# Editing a helical minibinder against a plant glutathione peroxidase

Target, a glutathione peroxidase from Mesangiospermae: MLFVAIQLMLHLSSILDDSHSLWKNWVVFNAIATGTFRPQDAKGNDVNLSTYKGKVLLIVNVASQCGLTNSNYTELTQLYEKYKNQGLEILAFPCNQFGSQEPGTNEEIQEFVCTRFKAEYPVFDKVEVNGDNAAPIYKYMKSVKGSLFGDNIKWNFSKFLVNKEGEVVDRYAPTTSPLSIEKDIKKLLEKA

Starting binder, 64 residues: SEMLIRLLKEAIEEAQAEIDHLDRLIRRAEAKGDDQDFINYLKDERQNYREYKAKLERELKALQ

Computed backbone of the complex, before any changes:
Amino acid sequence: MLFVAIQLMLHLSSILDDSHSLWKNWVVFNAIATGTFRPQDAKGNDVNLSTYKGKVLLIVNVASQCGLTNSNYTELTQLYEKYKNQGLEILAFPCNQFGSQEPGTNEEIQEFVCTRFKAEYPVFDKVEVNGDNAAPIYKYMKSVKGSLFGDNIKWNFSKFLVNKEGEVVDRYAPTTSPLSIEKDIKKLLEKA
Amino acid sequence: SEMLIRLLKEAIEEAQAEIDHLDRLIRRAEAKGDDQDFINYLKDERQNYREYKAKLERELKALQ
């Protein structure tokens, strides 16, 4: 009884919380850009995430040495090639917290992804996604879109979908393929 | 209420579908010799859904 009642309340709260996501929207772009966390590209340059405002974002924690690596990167590249000129951006954040499967330097990671999968979307410096030192963008996204069994990221290739206004609209498990997200991406892209 | 019973039944079906999906992924990962940490992650998620489904079934029984 209590568990199902909580799930129903979360569903109703999700409907009501749409009006509150506007202030969370600026947190994704502005607070992270002005906070102590500054996402960096593979060369170590600070990246202002507000430069992605107005795009649909697929944000993925990635790893080079995972059983999911080949399928996920292949499909992410397919999505990017198909939708990049329609306003899709993919933000890949390497993370070594799951099975220690991203041990390389940022330069080695960029070389691997670009050479093996022809990824032209941004691949950032490594981050943590769980714990006290988690990147602020991940602390925020997890707080807005938890999973059924907790908010923490559970494995490589978890995905968050962000609309053009910067609102986190969905979260997908590692086992959800990138191409299975295509219809959700397309729907957000077609919105003016 | 009638709405709660319907939501419980839908959640039970969804939980079973996730269990079935995870079963398939576990079988593939084991057959490929995928790393054990990944297989353990899949098994932990399957167990989470099994426990969740069982809780929902108890709640549904209590209402009927």
């Amino acid at each position: 009884m209590l568990f199902v009642a909580i799930q129903l309340m979360l569903h109703l709260s999700s409907i009501l919380d749409d009006s509150h996501s506007l202030w969370k929207n600026w947190v994704v772009f502005n607070a992270i850009a002005t906070g102590t966390f500054r996402p960096q590209d593979a060369k170590g340059n600070d990246v202002n995430l507000s430069t992605y405002k107005g795009k649909v974002l697929l944000i993925v924690n990635v790893a080079s040495q995972c059983g999911l690596t080949n399928s996920n990167y292949t499909e992410l590249t397919q999505l990017y090639e198909k939708y990049k000129n329609q306003g899709l951006e993919i933000l890949a954040f390497p993370c070594n917290q799951f099975g220690s499967q991203e041990p390389g330097t940022n330069e080695e990671i960029q070389e691997f992804v670009c050479t093996r999968f022809k990824a032209e979307y941004p691949v950032f410096d490594k981050v943590e996604v769980n714990g006290d030192n988690a990147a602020p963008i991940y602390k925020y996204m997890k707080s807005v879109k938890g999973s059924l069994f907790g908010d923490n990221i559970k494995w490589n290739f978890s995905k968050f979908l962000v609309n053009k206004e910067g609102e986190v609209v969905d979260r997908y498990a590692p086992t959800t393929s990138p191409l299975s997200i295509e219809k959700d991406i397309k729907k957000l892209l077609e919105k003016a | 209420s009638e709405m709660l019973i319907r939501l419980l039944k839908e959640a039970i079906e969804e939980a079973q579908a996730e269990i079935d999906h995870l079963d398939r992924l576990i079988r593939r990962a084991e057959a490929k010799g995928d790393d054990q940490d990944f297989i353990n992650y899949l098994k932990d998620e399957r167990q989470n859904y099994r426990e969740y489904k069982a809780k929902l079934e108890r709640e549904l029984k209590a209402l009927q």

The binder has two helices joined by a loop, and helix 2 supplies most of the starting interface. Its F38 and Y41 lie against target W155, its E45 forms a salt bridge with target K154, and its N48, Y49 and Y52 cover the hydrophobic patch at target L148 and F149. On helix 1, L25 rests on target T175.

All structures and binding changes here come from a computational model, and none is measured. Each variant is built on the running best, initially the starting binder, and edits always refer to binder residues.

## The binder's loop and helix 2

D34L ranks lower than the starting binder. Both aspartate and leucine only graze target G67 from this loop position, so the edit trades away a charge without burying the new hydrophobic side chain. That may be the cost, and new contacts from binder L4 and L56 to target A5 and V4 do not offset it.

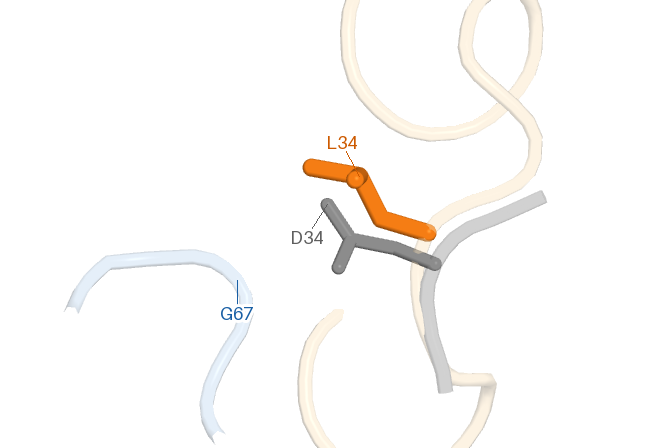
D34L beside target G67, with the old side chain in gray, the new one in orange and the target in blue. These views use one predicted model apiece and draw its polar contacts as dashes; the description keeps to bonds found in a majority of the models.

Y52H is predicted to be harmless but no real gain, so Y52 stays. Histidine lies against target L148 and F149 just as tyrosine does, suggesting that a smaller, more polar ring can also cover this patch.

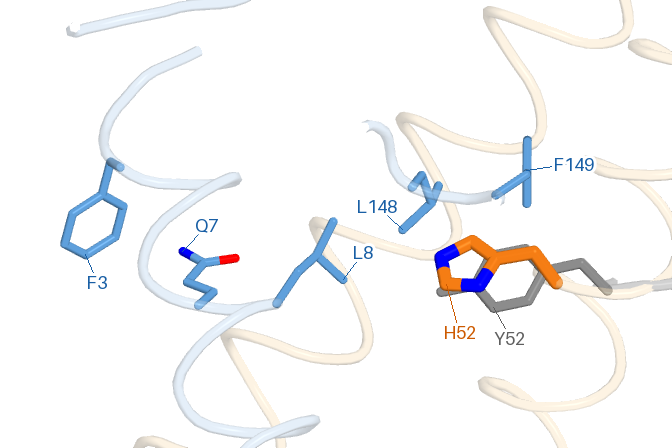
Y52H with target L148, F149 and nearby residues.

With L25F+Y41H+E45I+E59D, predicted affinity decreases sharply. The model cannot place this binder reliably, so only the old contacts offer clues. Isoleucine cannot keep the salt bridge to target K154, and histidine offers less surface than Y41 lays across target K154, W155 and P174. Either loss could matter.

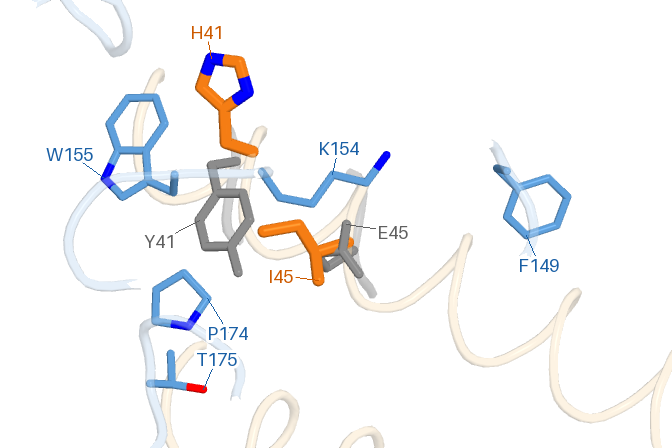
Y41H+E45I with target F149, K154, W155, P174 and T175.

F38Y leaves the prediction about level and is not kept. The binder shifts its pose, but this ring early in helix 2 still meets target L68 and W155. The added hydroxyl finds no evident hydrogen-bond partner on the target.

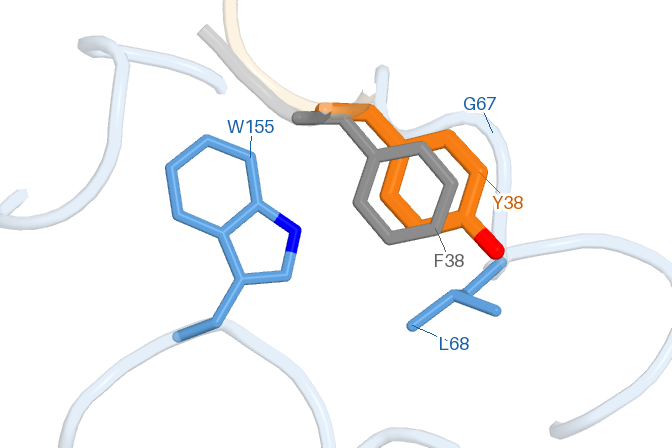
F38Y with target G67, L68 and W155.

L7M+E45R+Y52F+L63F comes out far behind in the prediction. No dependable pose emerges. Binder L7 and L63 have little or no target contact beforehand, and Y52F keeps a ring, so E45R is the natural suspect: it puts a positive charge where glutamate pairs with target K154.

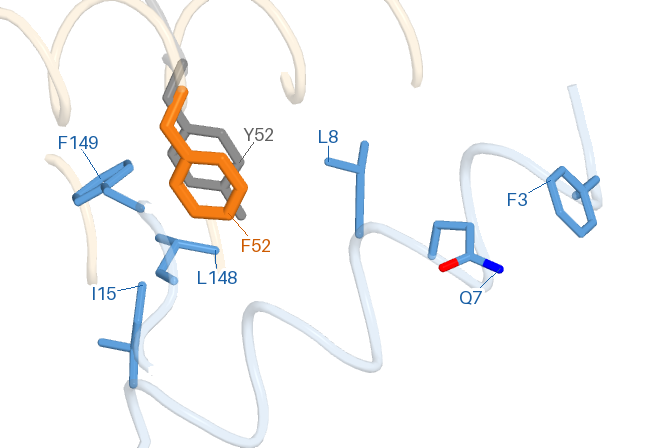
Y52F with target residues including L8, L148 and F149.

L7I+N48V+Y52W is computed to be strongly unfavorable, and its placement is uncertain. Binder N48 and Y52 both touch target F149 in the running best. A bulky tryptophan may fit poorly there, and beta-branched valine tends to destabilize helices, but these effects cannot be separated.

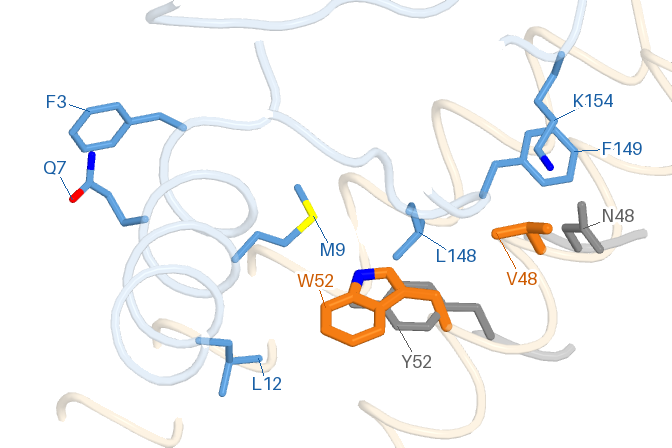
N48V+Y52W with target residues including L148, F149 and K154.

E45N+N48L+L56Y ranks far lower. The model settles on no clear binding mode. Neutral asparagine gives up the charge pairing with target K154, a plausible cause, though the variant also removes a polar group beside target F149 and enlarges binder position 56, which has no steady contact beforehand.

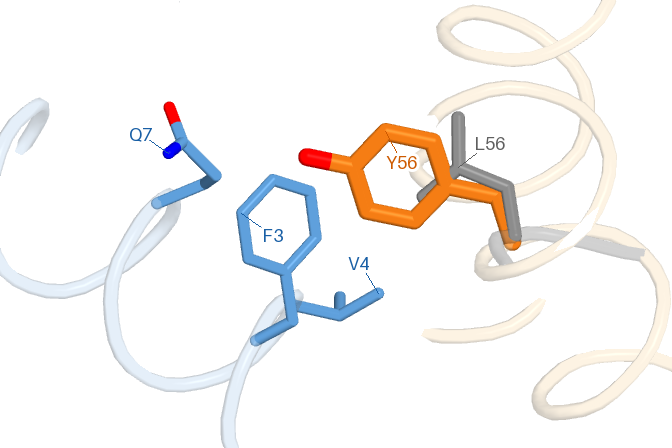
L56Y laid onto the earlier design's pose, with target F3, V4 and Q7.

## Around target G67, W155 and T175

F38D is computed to be favorable and becomes the running best. Where phenylalanine leans on target L68 and W155, aspartate hydrogen-bonds to the target's G67 backbone, Q101 and W155. Binder D35 loses its own bond to Q101, while binder H21 gains contact with target T175. This site apparently offers hydrogen-bond donors that a short carboxylate can use and that neither aromatic side chain satisfies.

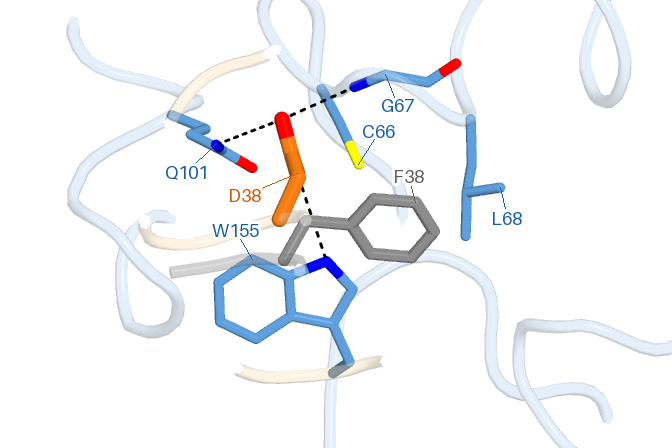
F38D with target C66, G67, L68, Q101 and W155.

For D38Q+L42N+N48L, predicted affinity decreases steeply, and no trustworthy pose remains. Glutamine is longer than aspartate and neutral, so it may not reproduce the bonds around target G67. The other edits put a polar group near target T175 and a hydrophobic one near target F149, and either may contribute.

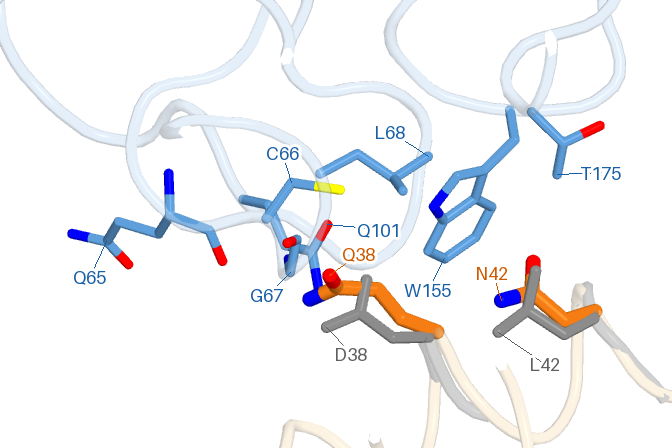
D38Q+L42N laid onto the earlier design's pose, with target residues including G67, Q101, W155 and T175.

L22Y+L25Q+D37A comes out ahead in the prediction, and all three edits carry forward. On helix 1, Y22 sits against target T175, which leucine only brushes, and Q25 keeps contact there. Binder H21 gains a hydrogen bond to the same threonine. Binder A37 still touches target W155, although D38 loses its bond to that residue and binder E45 eases away from target F149. A closer fit around T175 could explain the gain, as could removing a negative charge next to D38.

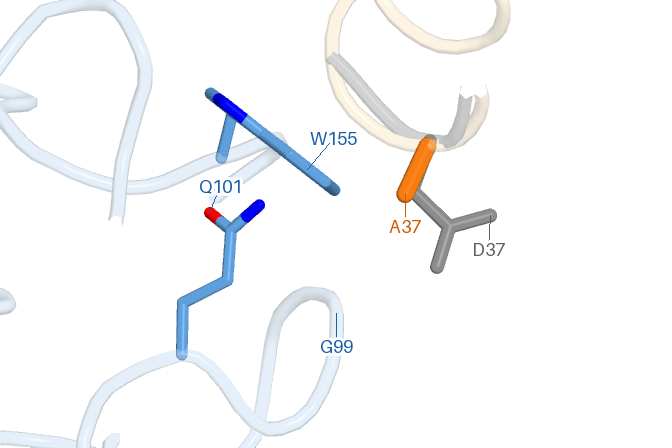
D37A with target G99, Q101 and W155.

Y41L+E45W+N48W is predicted to be very harmful. The complex is too uncertain to read new contacts from. Leucine removes the ring that spans target K154, W155 and P174, while tryptophans on neighboring turns of helix 2 may crowd target F149 and K154.

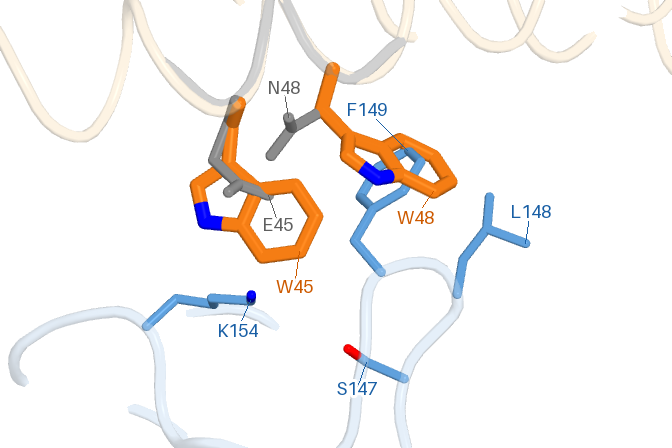
E45W+N48W laid onto the earlier design's pose, with target S147, L148, F149 and K154.

H21S+Q25T+D38T+L42Q ranks lower than the running best. The shorter S21 and T25 largely let go of target T175, and Q42 stays marginal. T38 keeps a bond to the target's G67 backbone and touches its C66 and L68, but drops the bond to target Q101. Binder D35 picks up bonds to G67 and Q101 as binder K32 loses its own to G67. The rearranged network seemingly cannot make up for the losses.

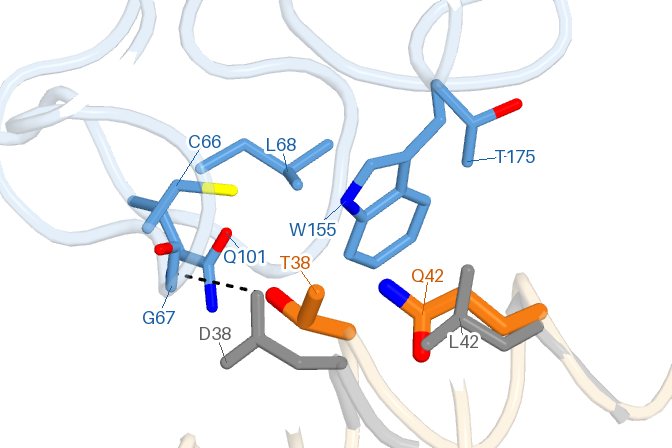
D38T+L42Q with the old binder laid onto the new pose, near target residues including G67, Q101 and T175.

A37V+D38G+Y41Q+L42S falls far behind in the prediction, with no reliable placement. Glycine has no side chain to bond with target G67 and Q101, and it may loosen helix 2. Glutamine also takes away the aromatic surface facing target W155, so several causes are plausible.

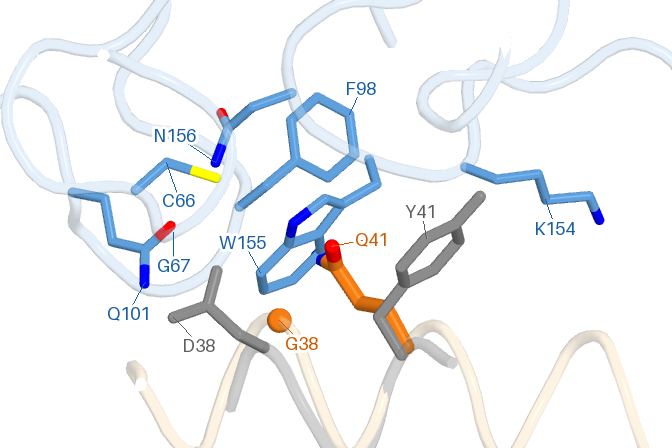
D38G+Y41Q laid onto the earlier design's pose, with target residues including G67, Q101, K154 and W155.

H21T+D34N+Y41I is computed to be highly unfavorable. Its pose is unresolved. Binder D34 is peripheral beforehand, so the likelier causes are the rings replaced by beta-branched side chains: H21, which bonds to target T175, and Y41, which covers target K154, W155 and P174.

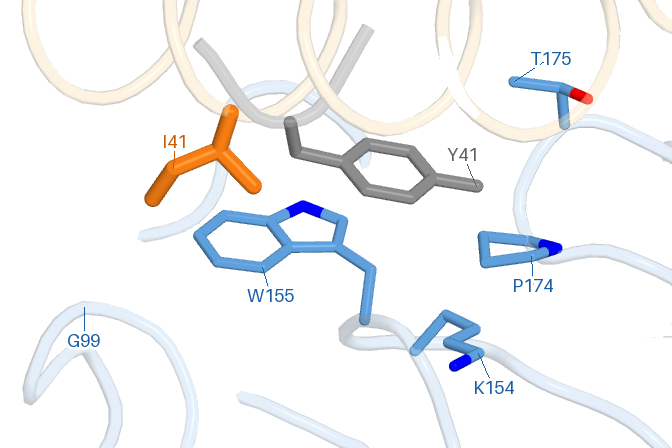
Y41I with target G99, K154, W155, P174 and T175.

## The flanks at target L68, G99 and F149

With E14K+Q25F+D35A+N48D, predicted affinity increases, and this variant becomes the running best. F25 keeps contact with target T175 and also reaches the hydrophobic target L68. D48 stays against target F149 and adds a salt bridge to target K154, while binder D38 settles against target W155. K14 has no steady partner, and A35 only skims target Q101. F25 and D48 look like the useful edits, though neither is tested alone. F25 also appears in an earlier, much lower-ranked variant, a reminder that a combination's result need not apply to each edit.

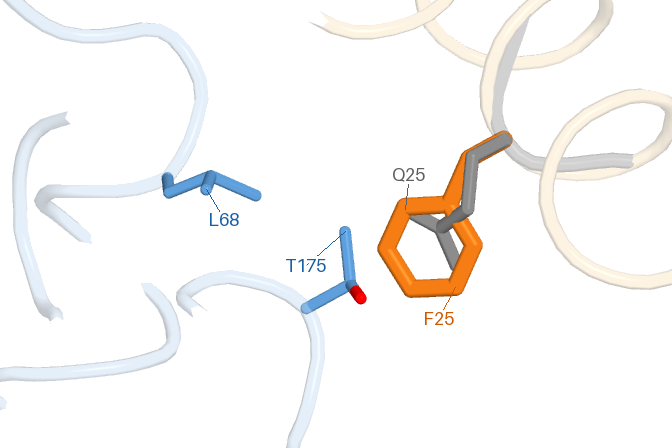
Q25F with the old binder laid onto the new pose, beside target L68 and T175.

D34N alone makes essentially no difference to the ranking and is not adopted. Either side chain only brushes target G67. Binder Y22 and K32 lose their hydrogen bonds to target T175 and G67, and binder D38 its packing against target W155, so those contacts may be dispensable. The result also points toward H21T or Y41I in the earlier H21T+D34N+Y41I.

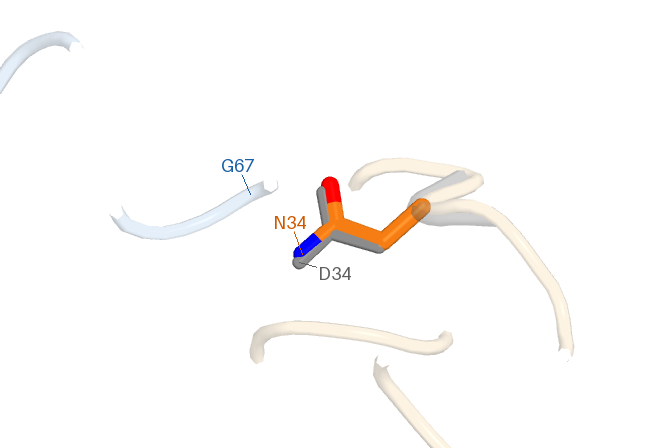
D34N beside target G67.

K14E+K32N+A37D+Y52L is predicted to be harmful. The pose shifts, N32 loses lysine's bond to the target's G67 backbone, and L52 touches target F149 but no longer L148. D37 gains contact with target G99 and W155, while E14 stays off the interface. Since the K32 bond disappears without penalty in D34N, poorer coverage by L52 or the restored charge beside binder D38 may matter more.

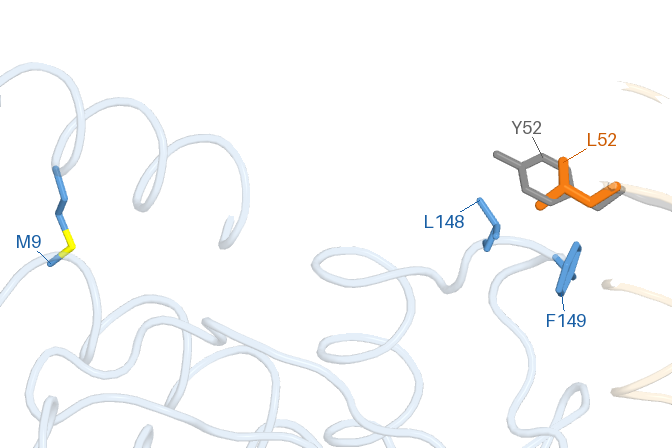
Y52L with target M9, L148 and F149.

E18Y+H21Q+A37M ranks much lower. Q21 loses histidine's hydrogen bond and packing at target T175, and position 18 remains out of contact. M37 presses against target G99, Q101 and W155, but binder F25 loses target L68 and binder D38 loses its packing against W155. Methionine may displace its neighbors, compounding the loss of H21.

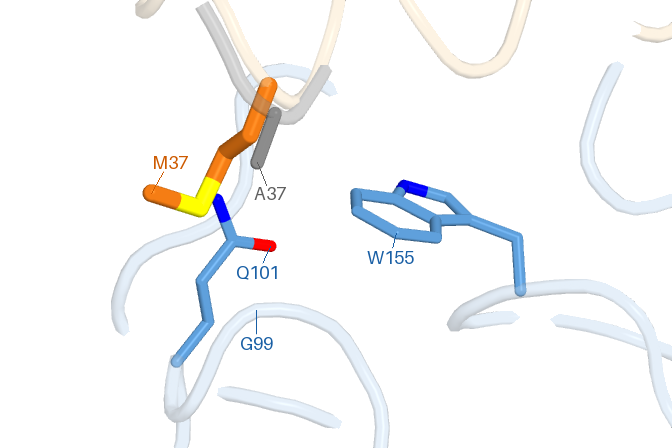
A37M with target G99, Q101 and W155.

## The interface as a whole

The overall best design carries E14K+L22Y+L25F+D35A+D37A+F38D+N48D. It ranks far higher than the start, and its interface is predicted with confidence.

Its sequence: SEMLIRLLKEAIEKAQAEIDHYDRFIRRAEAKGDAQADINYLKDERQDYREYKAKLERELKALQ

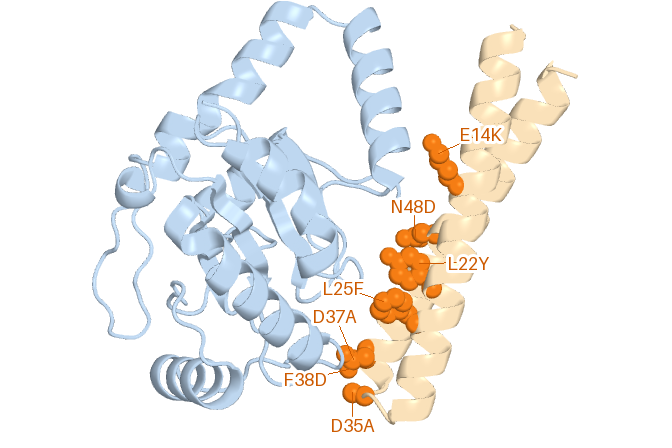
The whole final complex, with the target in pale blue, the binder in pale orange and side chains that differ from the start as orange spheres.

The predictions favor a short, acidic hydrogen-bond acceptor at binder position 38, facing the target's G67 backbone and Q101. Aspartate there is the only gain traced to a single edit. With less certainty, they favor rings at binder 21, 22 and 25 around target T175: histidine and tyrosine to pack and hydrogen-bond, and phenylalanine to reach target L68.

Along helix 2, they favor a small residue at 37, tyrosine at 41 against target K154, W155 and P174, and acids at 45 and 48 to pair with K154. Rings at 49 and 52 cover the target's L148 and F149 patch, with histidine tolerated at 52.

The predictions argue against leucine at binder 34, replacing H21 or Y41, and removing or reversing the charge of E45, although those last three positions are only ever edited in combinations.